The target was a thioredoxin family protein from Bacteroidota.

Target sequence: MKWIELKEAGQLEAINKASSEKAQIIFKHSTQCNISADAMDEMNKMDAEAWYLDLLAHRDISNLIAEQYQIRHQSPQVLVIKNNEVVYHESHWRIKAEVIKEASAS

Starting nanobody, numbered sequentially along the chain: QVQLQESGGGLVQPGGSLRLSCAASGSVIRLSDVGWYRQAPGKQREPVAISYIEGRTAYAEPVKGRFTISRDNAQNKVYLQMNSLKPEDTAVYYCWLNNSERYFLSWGQGTQVTVSS

Predicted structure:
């Protein structure tokens, strides 16, 4: 897994544009959350690239994601974006690498 | 900070039933996703059930059809009804709460459930 820091609001526009060519994966994580650590271990099973959002540092970006895509914030949360739309999202212990791979491929 | 306190654990025979309760300090259950995890001796803590704020529920495969999560937002409590209990259900059961608007997660201290003949 290759992690790219999502730490500036302007990166959301870049993510949206890139989503027309290749599925984009956003992962919201909190270091104060054991469930987030388990979800990160699950994500690390993939050989893929994903955006890492530190929820303790960047609540503003987390709120923008929820507003822009109309998907309530959850922690941890994964979103798969294609053509400016979230085609898959999941949270908590239900985050599974195989489902993310399937959503990303098509 | 929210405090969670579980109750209702105990010793029960296989096939029996128990109802776990989790009380939260403050009026936060109605604003939160809530759920149950369990940890058997020598094993990692594993998920059991979740109740989402919008009313959807989900269960781990080993307990599907036997356990039911519910919530009482007015009394600020969450419940786990456990039916058809098996020795494999023996664990410490933890309630948890994840508040999306306040960006916090809380765990209870746990209640022991023992299923043994």
């Amino acid at each position: 897994m290759k992690w790219i820091e999502l730490k500036e609001a302007g990166q959301l526009e870049a993510i949206n544009k890139a989503s027309s060519e290749k599925a984009q994966i956003i992962f919201k994580h909190s270091t104060q959350c054991n469930i987030s650590a388990d979800a990160m271990d699950e994500m690390n099973k993939m050989d893929a690239e994903a955006w890492y959002l530190d929820l303790l540092a960047h609540r503003d970006i987390s709120n923008l994601i929820a507003e822009q895509y109309q998907i309530r914030h959850q922690s941890p949360q994964v979103l798969v974006i294609k053509n400016n739309e979230v085609v898959y999202h999941e949270s908590h212990w239900r985050i599974k690498a195989e489902v993310i791979k399937e959503a990303s491929a098509s | 900070q929210v405090q969670l306190q579980e109750s209702g654990g105990g010793l029960v025979q296989p096939g029996g039933s128990l109802r776990l309760s989790c009380a939260a300090s403050g009026s936060v259950i109605r604003l939160s996703d809530v759920g149950w995890y369990r940890q058997a001796p020598g094993k990692q803590r594993e998920p059991v059930a979740i109740s989402y704020i919008e009313g959807r529920t989900a269960y781990a495969e080993p307990v599907k059809g036997r356990f039911t999560i519910s919530r009482d937002n007015a009394q600020n409590k969450v419940y786990l009804q456990m039916n058809s209990l098996k020795p494999e259900d023996t664990a410490v059961y933890y309630c948890w709460l994840n508040n999306s608007e306040r960006y916090f997660l809380s765990w209870g201290q746990g209640t022991q459930v023992t299923v043994s003949s």

All structures and effects on binding described here were predicted by computation, and none was measured.

## Trial 1: Positions 33 and 100

The starting nanobody, serving as the reference, received D33->E in CDR1 and S100->T in CDR3. D33 had formed a salt bridge with target R72 and hydrogen bonds to target Q74 and H92, while S100 had hydrogen-bonded to target R72 and the H73 backbone. The modelled interaction became far weaker. No reliable binding geometry emerged, so one or both sites may not accommodate an extra carbon.

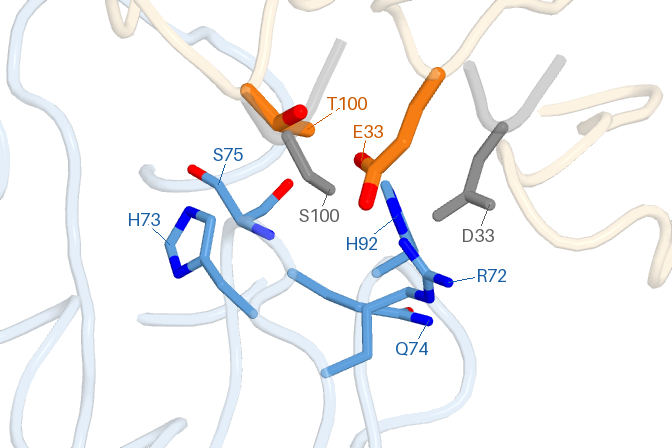
D33->E and S100->T, with old side chains in gray, new ones in orange and target R72, H73, Q74, S75 and H92 in blue. In every panel, a dashed line is a polar contact in that particular model; the description keeps to bonds found in a majority of the models.

## Trial 2: Position 52

Y52->R replaced a CDR2 tyrosine that lay against target H92 and R94 and hydrogen-bonded to the latter. The variant was a poorer predicted binder. Its placement was uncertain, but a positive charge near target R94 would plausibly be repelled.

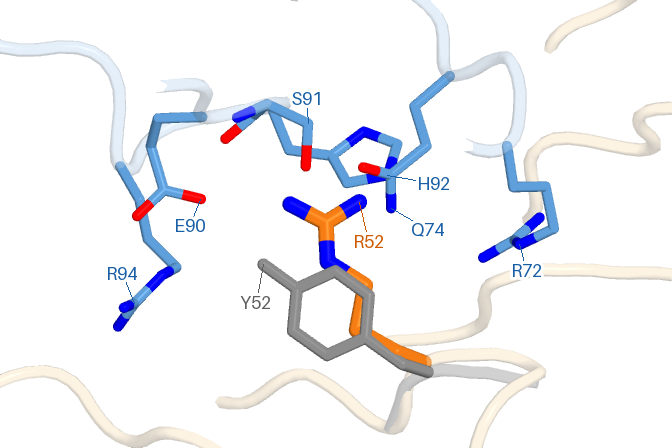
Y52->R laid onto the reference pose, near target Q74, H92 and R94.

## Trial 3: Position 53

I53->V shortened a CDR2 side chain resting on target R72. The modelled interaction was essentially unchanged, and the reference was kept. Valine preserved the contact, suggesting that the extra methyl group was dispensable. Binder Y52 also gained contacts with target Q74 and S91, without evident benefit.

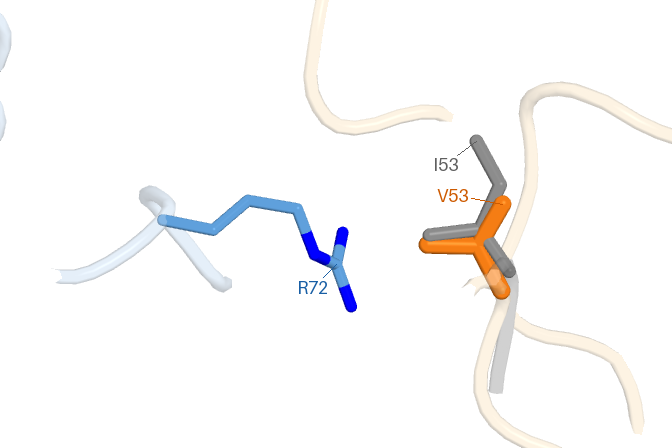
I53->V beside target R72.

## Trial 4: Positions 33 and 58

D33->E was paired with A58->P in CDR2. The aspartate had engaged target R72, Q74 and H92, and the alanine had touched target R94. The modelled interface deteriorated sharply, leaving no dependable pose. A second large loss with glutamate cast suspicion on its length, although proline could also have distorted the backbone.

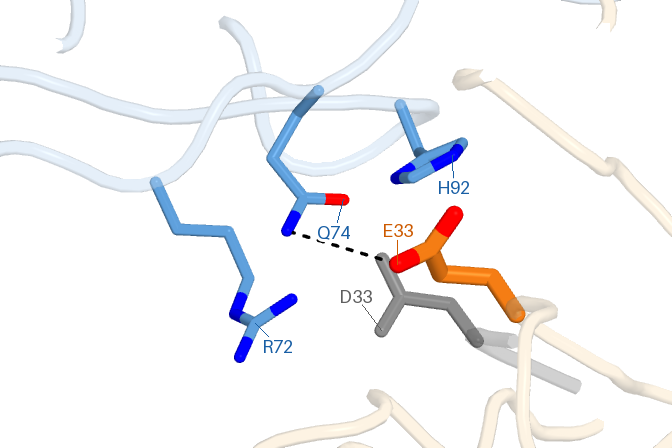
D33->E among target R72, Q74 and H92.

## Trial 5: Positions 50 and 53

Two CDR2 isoleucines were changed by I50->A and I53->E. The first had packed against target H92 and W93, the second against target R72. The result was a far poorer predicted binder whose contacts could not be assigned. Lost hydrophobic cover for the target's rings is a plausible cause, but neither mutation was tested alone.

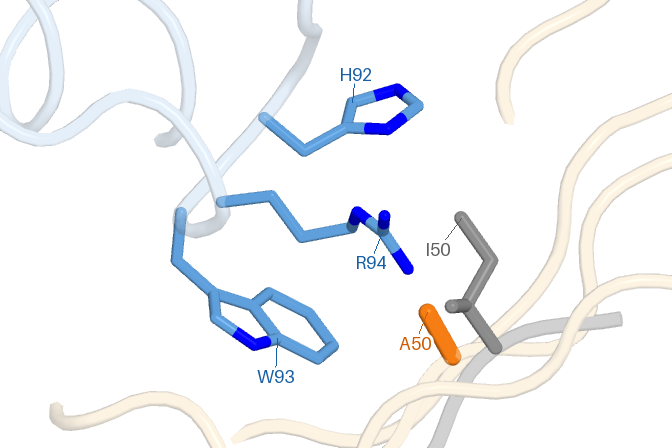
I50->A with target H92, W93 and R94.

## Trial 6: Positions 96 and 103

W96->Y and Y103->G altered two aromatic residues in CDR3. W96 had contacted target I35 and H92, while Y103 had lain against target R59, S62 and H73 and hydrogen-bonded to S62 and N63. The modelled interaction weakened. With no trustworthy structure, reduced packing and a more flexible loop remained only possible explanations.

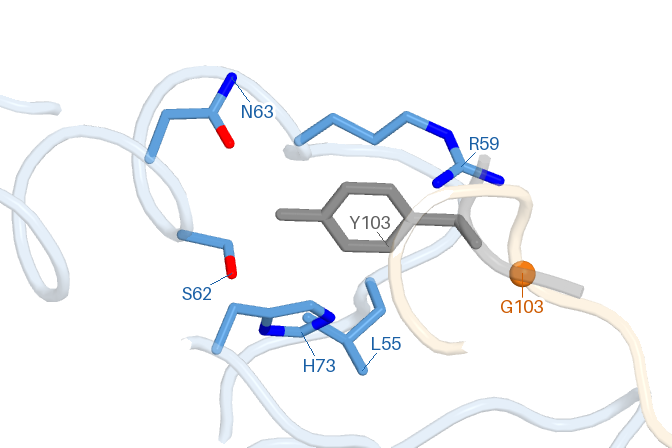
Y103->G near target R59, S62, N63 and H73.

## Trial 7: Position 98

N98->E introduced an acid into CDR3, where asparagine had hydrogen-bonded to the backbone of target S75 and touched target H92. The modelled interface improved, and this variant became the reference. Glutamate kept the backbone bond, packed against target S75 and added a hydrogen bond to target H92. Binder Y52 moved its hydrogen bond from target R94 to H92, while binder D33 lost its own bond to that histidine. A carboxylate probably suited the site because it could accept hydrogen bonds from both the backbone and the histidine.

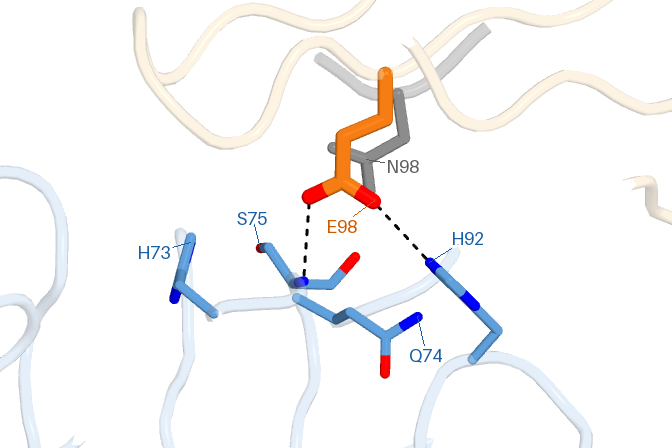
N98->E with target H73, Q74, S75 and H92.

## Trial 8: Positions 99 and 102

In CDR3, N99->D changed a residue with no lasting target contact, and R102->L one that only grazed target R59. Together they gave a poorer predicted binder. The L102 backbone bonded to target R59, but binder S100 lost its hydrogen bonds to target R72 and H73. The mutations may therefore have acted indirectly, by reshaping the loop.

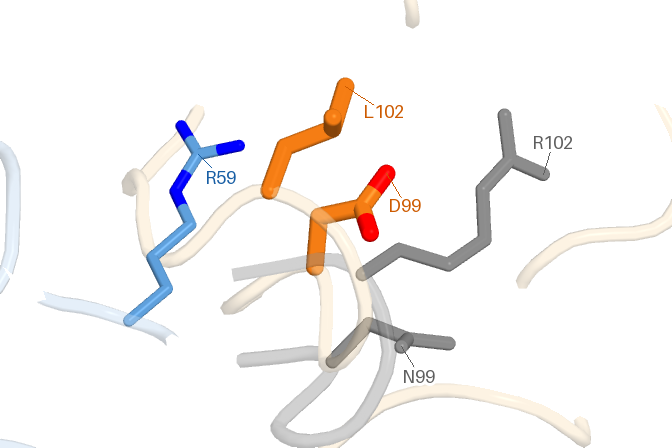
N99->D and R102->L near target R59.

## Trial 9: Positions 96 and 103

W96->V removed the ring contacting target I35 and H92, and Y103->N the ring contacting target R59, S62, N63 and H73. The modelled interaction stayed about as strong, and the reference was retained. Neither new residue held a steady contact, and the nanobody shifted: its Y52 reached target E90, while its Y37 left target I35 and W93. The new pose may have compensated, but the contacts did not fully explain the tolerance.

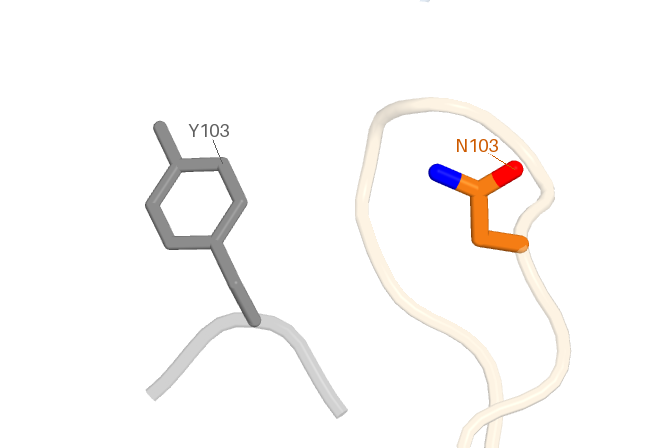
Y103->N with the old binder laid onto the new pose and no target residue close enough to draw.

## Trial 10: Positions 52 and 105

Y52->E in CDR2 was combined with L105->F in CDR3. The tyrosine had packed against target Q74 and H92, hydrogen-bonding to the latter, whereas the leucine had merely brushed target C33 and I35. The modelled interaction became much stronger, and both mutations entered the reference.

E52 hydrogen-bonded to target Q74, and F105 settled against target C33 and S75. Binder D33, A58 and E98 gained packing with target H92, W93 and Q74, respectively. The larger ring probably filled space that leucine had left open, and the acid may have suited a surface bearing target R72 and R94, despite the like charge of target E90 nearby. The two contributions could not be separated.

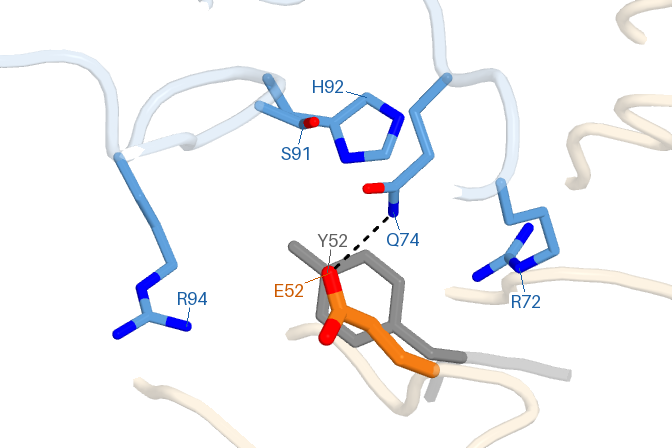
Y52->E among target R72, Q74, S91, H92 and R94.

## Trial 11: Positions 33 and 53

D33->H and I53->E changed two partners of target R72. The aspartate had supplied a salt bridge, besides contacting target Q74 and H92, and the isoleucine had supplied packing. The modelled interface deteriorated severely, with no credible pose. Losing the salt bridge was a likely cause, although I53->E had also accompanied a large loss in trial 5.

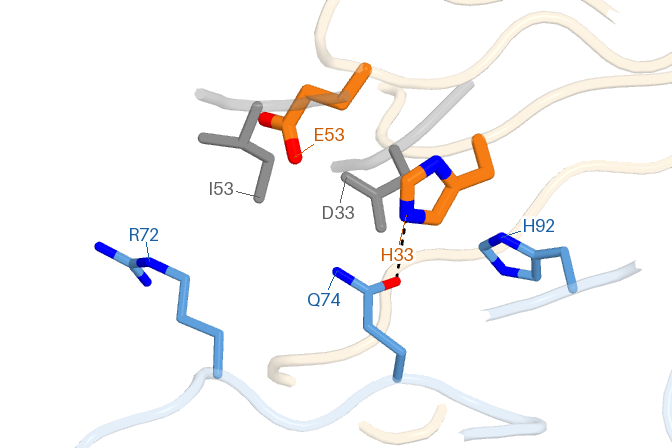
D33->H and I53->E with target R72, Q74 and H92.

## Trial 12: Positions 50 and 52

I50->R and E52->P replaced the CDR2 residues that covered target H92 and W93 and hydrogen-bonded to target Q74, respectively. This variant was a much poorer predicted binder and could not be placed reliably. Arginine presumably brought charge into a hydrophobic contact, while proline removed a hydrogen-bonding group and may have strained the backbone.

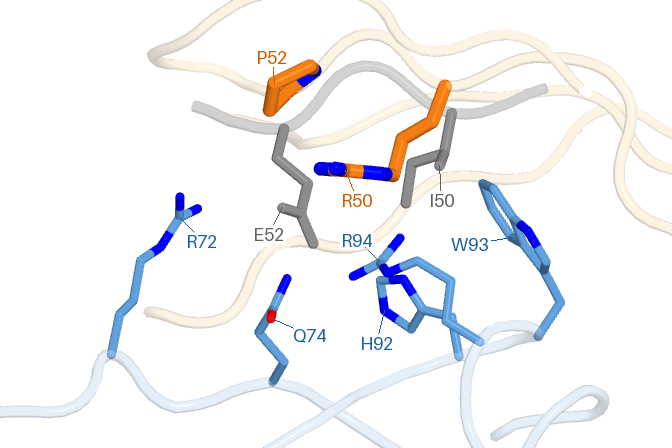
I50->R and E52->P near target Q74, H92, W93 and R94.

## Trial 13: Positions 50 and 98

I50->V and E98->D each removed one carbon. I50 had rested on target H92 and W93, while E98 had touched target Q74 and S75 and bonded to the S75 backbone and H92. The modelled interaction strengthened, making this the new reference. V50 retained only the contact with target W93, D98 kept both hydrogen bonds, and binder E52 gained one to target S91. The shorter side chains may have allowed a closer fit, though neither could be credited alone.

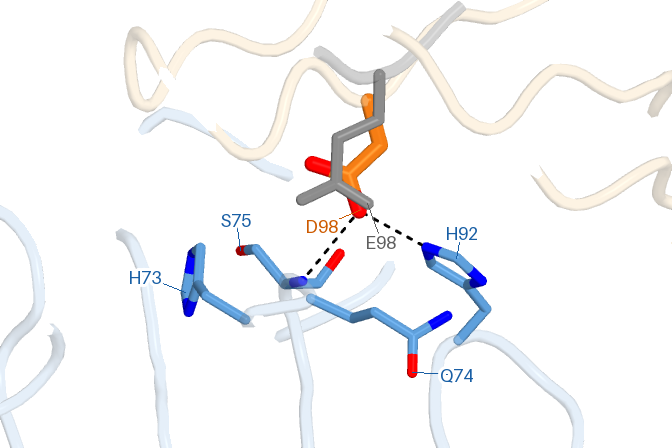
E98->D with target H73, Q74, S75 and H92.

## Trial 14: Position 103

Y103->D replaced the tyrosine that lay across target R59, S62, N63 and H73 and hydrogen-bonded to S62 and N63. A large deterioration of the modelled interface followed. Aspartate formed a salt bridge with target R59 but lost the other contacts, while binder D98 let go of target S75 and binder S100 lost its bond to target R72. The new charge pair may have pulled CDR3 out of position.

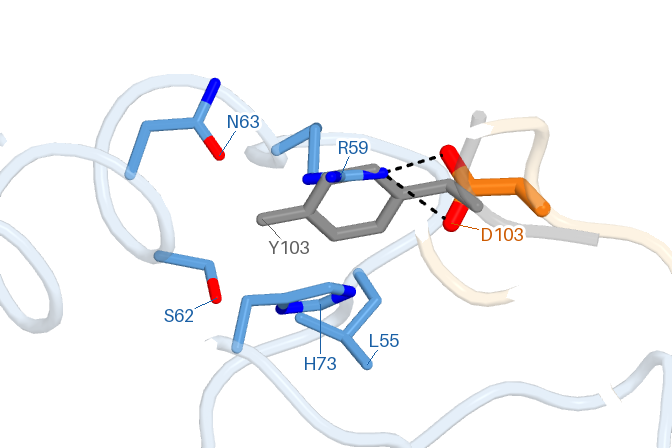
Y103->D near target R59, S62, N63 and H73.

## Trial 15: Position 103

Y103->L exchanged the same tyrosine, with its packing and its bonds to target S62 and N63, for an aliphatic residue. The variant was a comparable predicted binder and was not carried forward. Leucine packed against target R59, N63 and H73, and its backbone bonded to R59. The tyrosine's hydrogen bonds thus appeared dispensable.

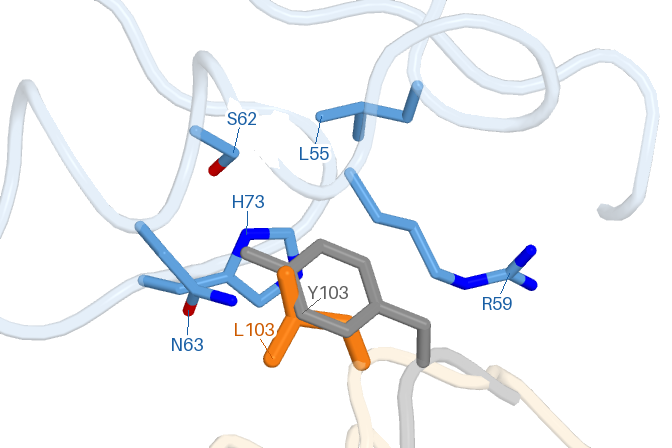
Y103->L near target R59, S62, N63 and H73.

## Trial 16: Positions 52 and 100

E52->W was combined with S100->T. The glutamate had hydrogen-bonded to target Q74 and S91, and the serine to target R72 and the H73 backbone. The modelled interaction weakened greatly. W52 bonded to target S91 and H92 and touched R94, but the bond to target Q74 was gone, and T100 no longer hydrogen-bonded to target R72. Either loss could have mattered, as could removing the negative charge.

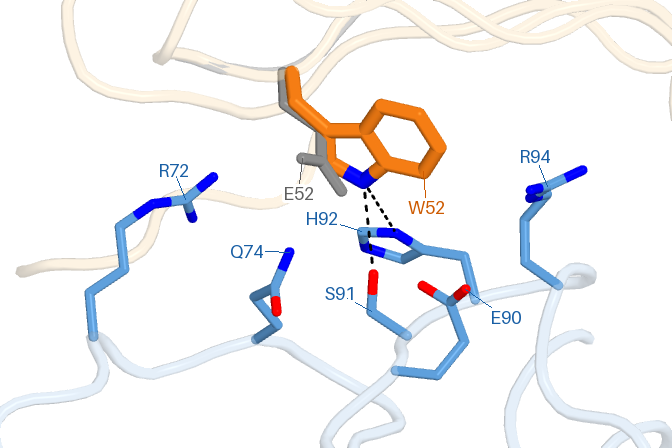
E52->W among target R72, Q74, E90, S91, H92 and R94.

## What the target wants from a binder

The best design came from trial 13. It carried I50->V, Y52->E, N98->D and L105->F, and was a far better predicted binder than the starting nanobody.

Final sequence: QVQLQESGGGLVQPGGSLRLSCAASGSVIRLSDVGWYRQAPGKQREPVAVSEIEGRTAYAEPVKGRFTISRDNAQNKVYLQMNSLKPEDTAVYYCWLDNSERYFFSWGQGTQVTVSS

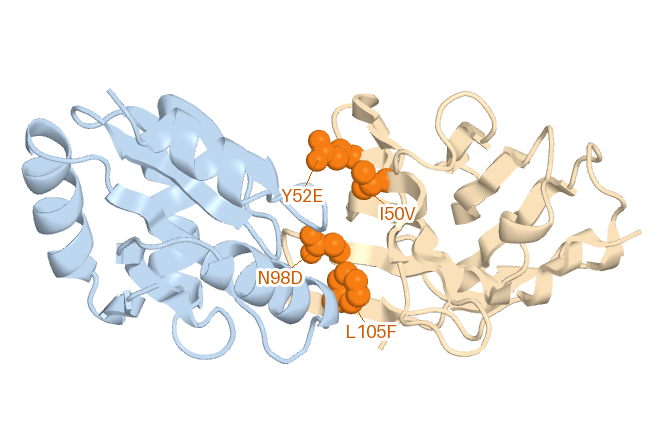
The final complex, with the target in pale blue, the binder in pale orange and side chains that differ from the start as orange spheres.

The predictions favored acidic and small polar side chains facing the target loops around R72 to S75 and H92. Binder D33 and E54 paired with target R72, an acid at binder position 98 linked target S75 and H92, binder E52 reached target Q74 and S91, and binder S100 held target R72 and H73. Hydrophobic contacts complemented this network, with binder Y37, P47, V50 and A58 against target W93, and binder W96, F105 and W107 around target I35. Binder position 103 accepted tyrosine or leucine about equally, as position 53 did isoleucine or valine.

The predictions argued directly against arginine at binder position 52 and aspartate at 103. Less certainly, since the evidence came from paired mutations, they disfavored replacing binder D33 or S100, combining N99->D with R102->L or W96->Y with Y103->G, and placing alanine or arginine at 50, tryptophan at 52, glutamate at 53, or proline at 52 or 58.